# Nanobody design against Lactobacillaceae GrpE

The starting nanobody covers two neighbouring patches on GrpE from Lactobacillaceae. One is a polar helix carrying Asn51, Glu53 and Arg54. The other, mostly strands, mixes nonpolar Val103, Leu121 and Ile138 with Gln104, Gln119 and Gln122. All structures and binding effects here are predicted by computer, not measured experimentally.

Target: MEAERDELSDKYIRAQAEIVNMRRRNEKEQASLIKYDGQKLAKAILPALDNLERALAVESASEQLLKGVEMVQTDLLKALKENHVAEIEAEGQAFDPNMHQAVQTVPADDDHPADTVVQVLQKGYILKDRVLRPAMVIVAQ

Starting nanobody: QVQLQESGGGLVQPGGSLRLSCAASGTDVSYSALGWYRQAPGKERELVASITIRGKTIYAESVEGRFTISRDNVKNTLYLQMNSLKPEDTAMYYCRDFYGNSWGQGTQVTVSS

Predicted complex (target, then binder):
Amino acid sequence: MEAERDELSDKYIRAQAEIVNMRRRNEKEQASLIKYDGQKLAKAILPALDNLERALAVESASEQLLKGVEMVQTDLLKALKENHVAEIEAEGQAFDPNMHQAVQTVPADDDHPADTVVQVLQKGYILKDRVLRPAMVIVAQ
Amino acid sequence: QVQLQESGGGLVQPGGSLRLSCAASGTDVSYSALGWYRQAPGKERELVASITIRGKTIYAESVEGRFTISRDNVKNTLYLQMNSLKPEDTAMYYCRDFYGNSWGQGTQVTVSS
Repeated sequence: MEAERDELSDKYIRAQAEIVNMRRRNEKEQASLIKYDGQKLAKAILPALDNLERALAVESASEQLLKGVEMVQTDLLKALKENHVAEIEAEGQAFDPNMHQAVQTVPADDDHPADTVVQVLQKGYILKDRVLRPAMVIVAQ
Repeated sequence: QVQLQESGGGLVQPGGSLRLSCAASGTDVSYSALGWYRQAPGKERELVASITIRGKTIYAESVEGRFTISRDNVKNTLYLQMNSLKPEDTAMYYCRDFYGNSWGQGTQVTVSS
């Protein structure tokens, strides 16, 4: 009788712990969804920002067209920044594997010390503390 | 799907010139970052030159001043102009699309007397 009561008490305590853990996980998941709302959309927009950068590098386009394209880029970057999306700093910075993806290395020289970013092939972006896309870089070694 | 095909390799004497071509499909060379690599026998594949979406270039020290990377947006083709070739330039040459991480099959360049 006493041993059976102790077993039921242990099962009850374990069940209570599981309920607490489930509730805590659900609250954490809900908080993450709210905190990172728009992540999928923001990541889907990044190729368009890349294409705007290329379009602005075209020297043969009319000045009025280039100004219009530049205004669109500026407005998009502002909207992203207001929603906590920022460009990852990469060019000339120390390589950070959490923020940068090294796709190639080159020998270090006087202008590019070891473990620094030599060239940014594609800009990276971060939403608050979550990397949406790392910067694609070439690193000196 | 990105497909890259190199051509223009061959046998050339020291001091000679070659122009390598990399025909691209499934990607637009004007909207990507691209590179030329080479692999000599018994060596690791090394970056020779790269060009960014904005047209910024970098070169390996061993080829700077002799090689020029460029692209033709109309033909959707990446080029490597190789001048003043040396025996040390003997290698299989590959083009790479960095954005898609795609490689061509390579073209052999042999520099010998």

Numbering runs sequentially along each chain, not by an antibody scheme. Every change is in the binder, and each round is compared with the parent sequence, the best design so far.

## Round 1: T52M and I58L

In CDR2, Thr52 and Ile58 both rest against target Gln119, and Ile58 also meets Ile138. The pair underperforms in silico. No reliable binding pose emerges, so neither change can be singled out.

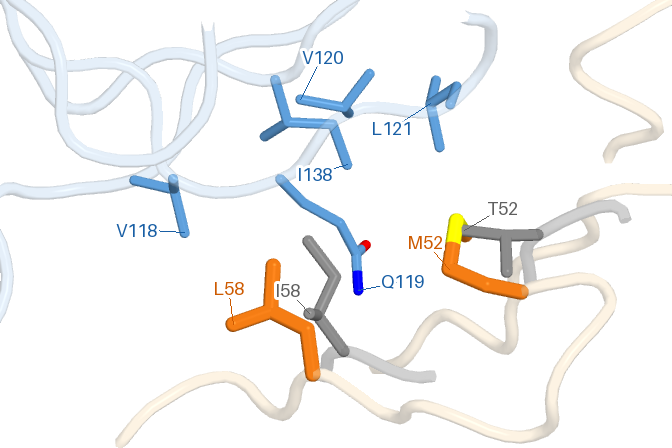
T52M and I58L near target Gln119 and Ile138, with old side chains in gray, new ones in orange and target residues in blue. Throughout, dashed lines are the polar contacts of just the one model drawn; the text counts only contacts that most of the models share.

## Round 2: S32N

Ser32 in CDR1 makes no lasting target contact. The predicted effect is neutral, and the parent stays. Asparagine makes none either, which probably explains the indifference.

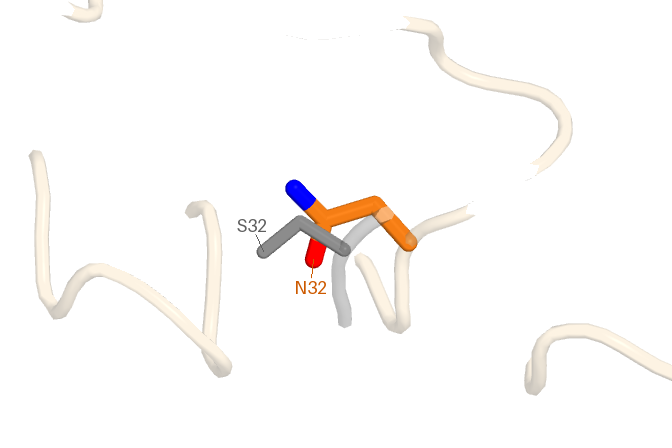
S32N, with no target residue close enough to draw.

## Round 3: S50K and F98Q

Ser50 in CDR2 hydrogen-bonds to target Gln119, while Phe98 in CDR3 covers target Val103 and Leu121. The predicted effect is negative. The variant's placement is uncertain: lysine may crowd a small site, or glutamine may cover nonpolar surface poorly.

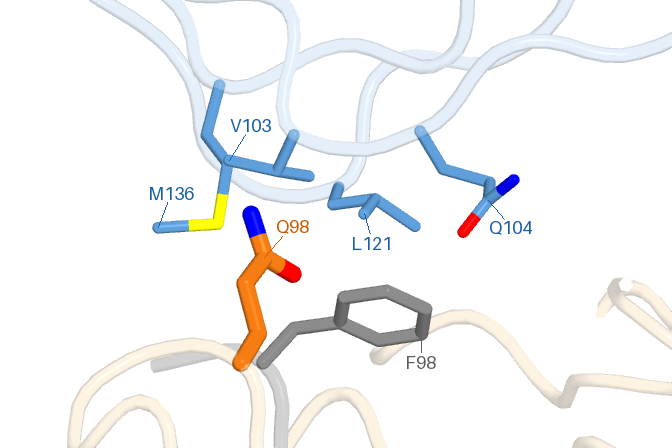
F98Q overlaid on the parent's pose, near target Val103 and Leu121.

## Round 4: T52E and I58W

The CDR2 residues touching target Gln119 and Ile138 change again. This variant outperforms in silico and becomes the parent sequence. Glu52 lies against target Gln119 and Leu121, while Trp58 moves onto Val106 and Val118. A broad ring plausibly suits those valines, though either change could be responsible.

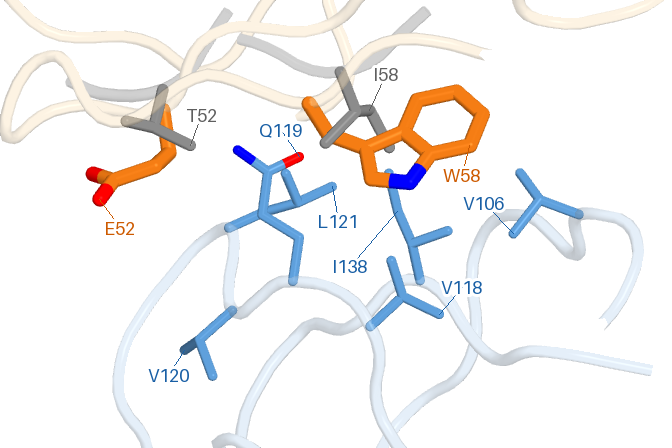
T52E and I58W beside target Val106, Val118, Gln119 and Leu121.

## Round 5: S50D and E52Q

Ser50 hydrogen-bonds to target Gln119, and Glu52 touches Gln119 and Leu121. The predicted effect is strongly negative, and no dependable pose is found. As in round 3, a charge replacing serine may disrupt its hydrogen bond, but both tests include another change.

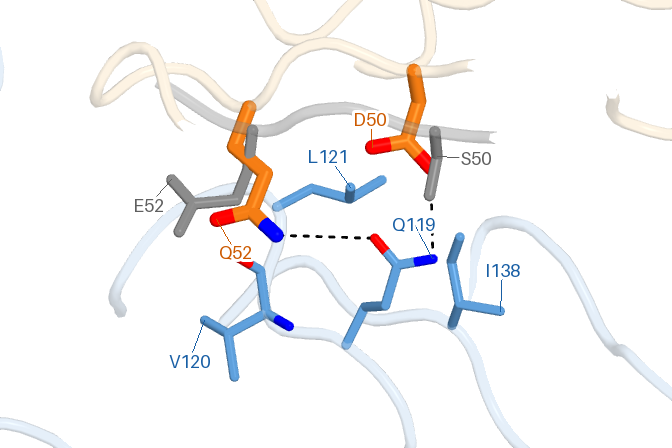
S50D and E52Q near target Gln119 and Leu121.

## Round 6: I53D

Ile53 in CDR2 leans on the target helix at Asp50 and Arg54. Alone, the change underperforms in silico. Aspartate forms a salt bridge with target Arg54 but loses the Asp50 contact. Giving up nonpolar packing and adding charge near an acidic residue probably outweigh the bridge.

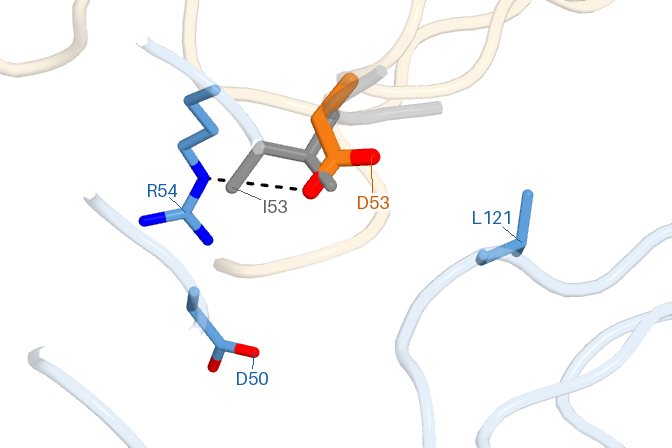
I53D beside target Asp50 and Arg54.

## Round 7: Y99P

Tyr99 in CDR3 hydrogen-bonds to the backbone of target Leu121 and packs against Gln122 and Met136. Proline has a negative predicted effect. It only grazes the latter residues and loses the hydrogen bond, as might be expected of a small ring with no hydrogen-bond donor.

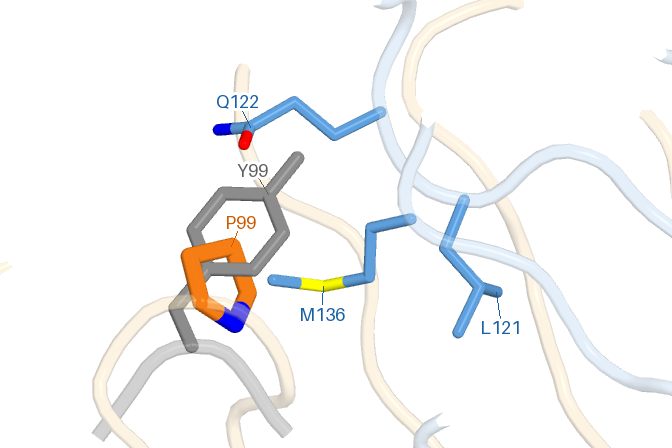
Y99P near target Leu121, Gln122 and Met136.

## Round 8: Y31K and I51K

Tyr31 in CDR1 sits against target Asn51 and Arg54, while Ile51 in CDR2 just brushes Gln119. Together the lysines underperform badly in silico. The pose is unresolved. Lys31 might repel target Arg54, or Lys51 might disturb the nanobody's own packing.

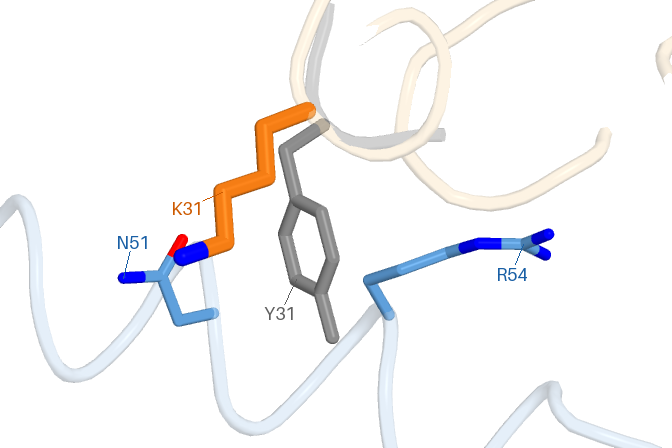
Y31K overlaid on the parent's pose, beside target Asn51 and Arg54.

## Round 9: G55K and Y99W

Gly55 in CDR2 has no stable target contact, whereas Tyr99 engages target Leu121, Gln122 and Met136. The predicted effect is positive, and both changes join the parent sequence.

Lys55 forms a salt bridge with target Glu59, packs against Ala57 and hydrogen-bonds to its backbone. Trp99 keeps tyrosine's contacts and also reaches target Asp50. Either the charge pairing or the larger ring could explain the gain, which comes despite binder Glu52 leaving target Leu121 and binder Ile53 leaving target Arg54.

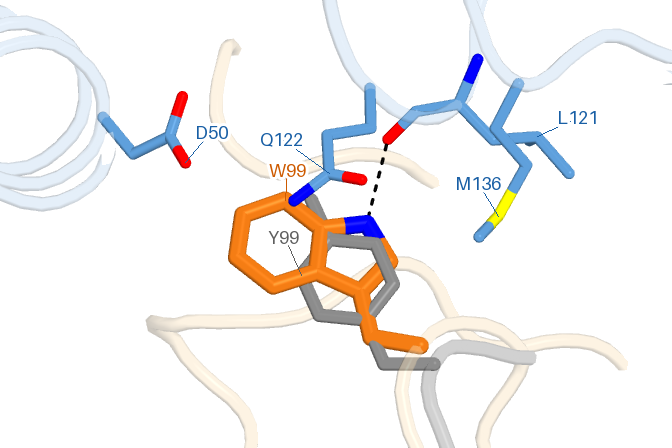
Y99W among target Asp50, Leu121, Gln122 and Met136.

## Round 10: Y31L

Tyr31 now contacts target Asp50, Asn51 and Arg54. Leucine outperforms it in silico and is carried forward. It touches the same residues, so the contacts do not explain the gain. Its smaller side chain may simply fit the helix better.

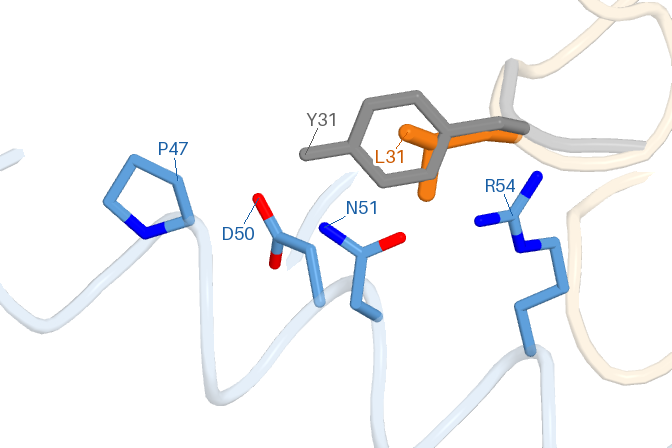
Y31L beside target Pro47, Asp50, Asn51 and Arg54.

## Round 11: I53V and R96G

Ile53 now rests on target Asp50 and Glu53, and Arg96 in CDR3 hydrogen-bonds to the backbone of target Val103. The predicted effect is sharply negative. No convincing pose remains. Valine shortens the reach to the helix, while glycine removes arginine's side chain and may loosen the loop; either could matter.

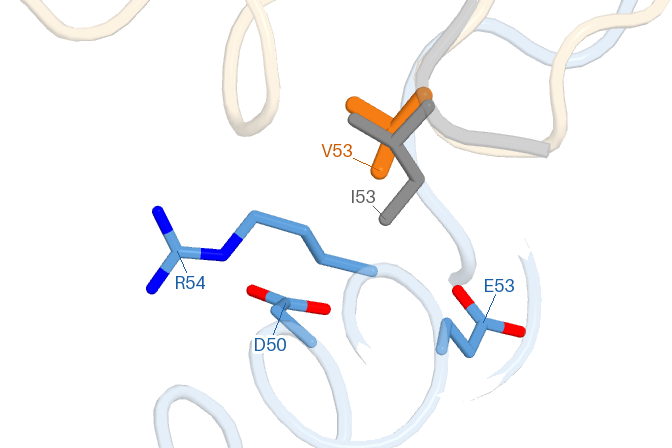
I53V overlaid on the parent's pose, near target Asp50, Glu53 and Arg54.

## Round 12: I53T and F98L

Ile53 meets target Asp50 and Glu53, and Phe98 covers target Val103 and Leu121. In silico, this variant underperforms by a wide margin and cannot be placed with confidence. Both replacements offer less nonpolar surface, which may weaken packing on both patches.

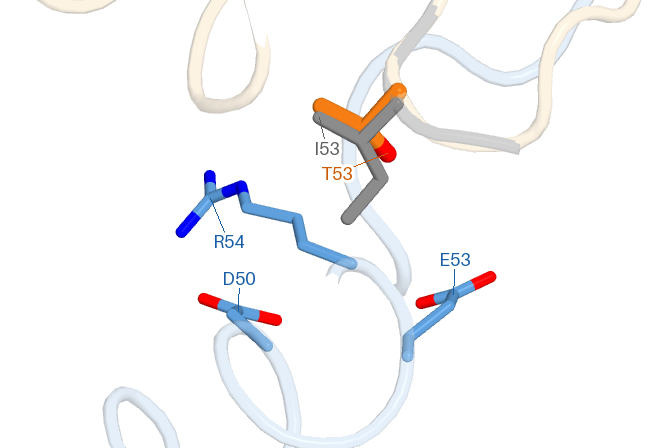
I53T near target Asp50, Glu53 and Arg54.

## Round 13: L31A and F98L

Leu31 spans target Asp50, Asn51 and Arg54, while Phe98 lies over target Val103 and Leu121. A large negative effect is predicted. Ala31 keeps only target Arg54, and Leu98 only Leu121. Binder Arg96 switches its hydrogen bond from target Val103 to Gln104, and binder Trp99 loses target Met136. The smaller side chains probably leave the interface underfilled.

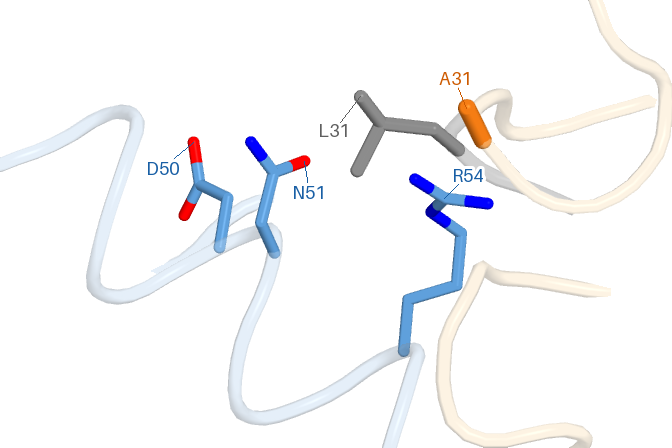
L31A beside target Asp50, Asn51 and Arg54.

## Round 14: S30Y and L31F

Ser30 in CDR1 hydrogen-bonds to and packs against target Arg54, and Leu31 touches Asp50, Asn51 and Arg54. The aromatic pair underperforms severely in silico. Tyr30 hardly reaches target Arg54, Phe31 loses target Asp50, and binder Asp28 loses its salt bridge to target Arg54. Adjacent rings may be too bulky here.

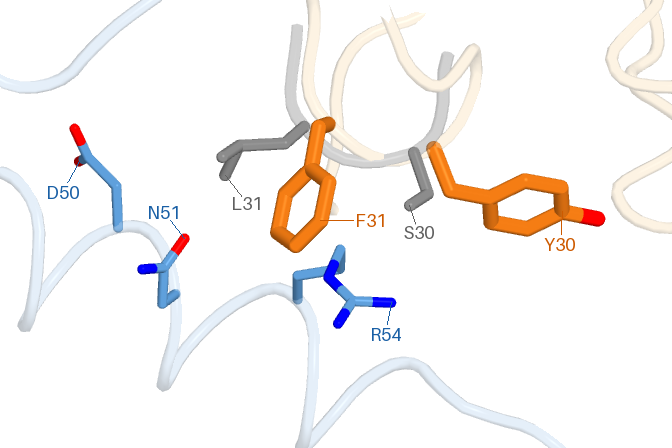
S30Y and L31F near target Asp50, Asn51 and Arg54.

## Round 15: E52F and W58D

Glu52 now only skims target Gln119, Val120 and Leu121, while Trp58 covers target Val106 and Val118. The predicted effect is heavily negative, with no trustworthy pose. Aspartate is probably a poor partner for the valines, although crowding by Phe52 could contribute.

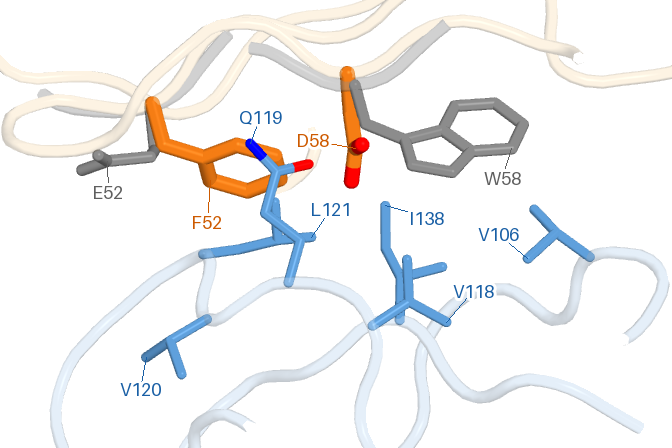
E52F and W58D overlaid on the parent's pose, near target Val106, Val118 and Gln119.

## The resulting design

The best design comes from round 10 and carries Y31L, T52E, G55K, I58W and Y99W. It far outperforms the start in silico, with moderate confidence in the modelled interface.

Final nanobody: QVQLQESGGGLVQPGGSLRLSCAASGTDVSLSALGWYRQAPGKERELVASIEIRKKTWYAESVEGRFTISRDNVKNTLYLQMNSLKPEDTAMYYCRDFWGNSWGQGTQVTVSS

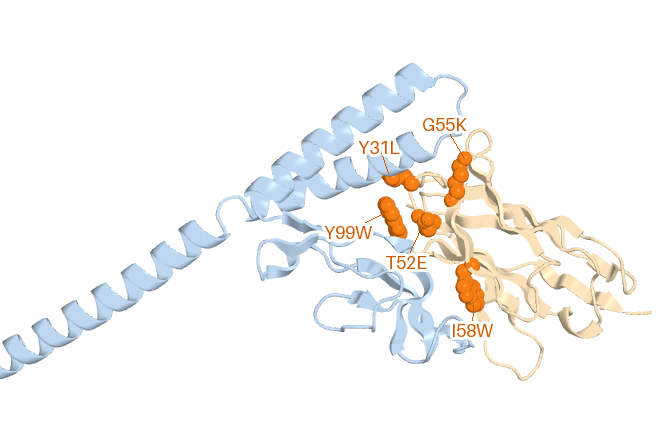
The final complex, with the target in pale blue, the binder in pale orange and changed side chains as orange spheres.

## What this target wants

Along the helix, the predictions favor medium-sized nonpolar side chains, binder Leu31 and Ile53, with binder Asp28 and Ser30 engaging target Arg54. At the edges, binder Lys55 and Lys56 pair with target Glu59 and Glu91.

On the strand patch, they favor aromatics: binder Trp58 on target Val106 and Val118, Phe98 on Val103 and Leu121, and Trp99 on Gln122 and Met136. Binder Tyr37, Ser50, Arg96 and Trp99 supply hydrogen bonds to target Gln104, Gln119 and the Val103 and Leu121 backbones, respectively.

In the binder, the predictions argue against Asp53 and Pro99, each tested alone. On evidence from paired changes only, they also disfavor charge at 50 or 58, adjacent rings at 30 and 31, glycine at 96, and smaller residues in place of Leu31, Ile53 or Phe98.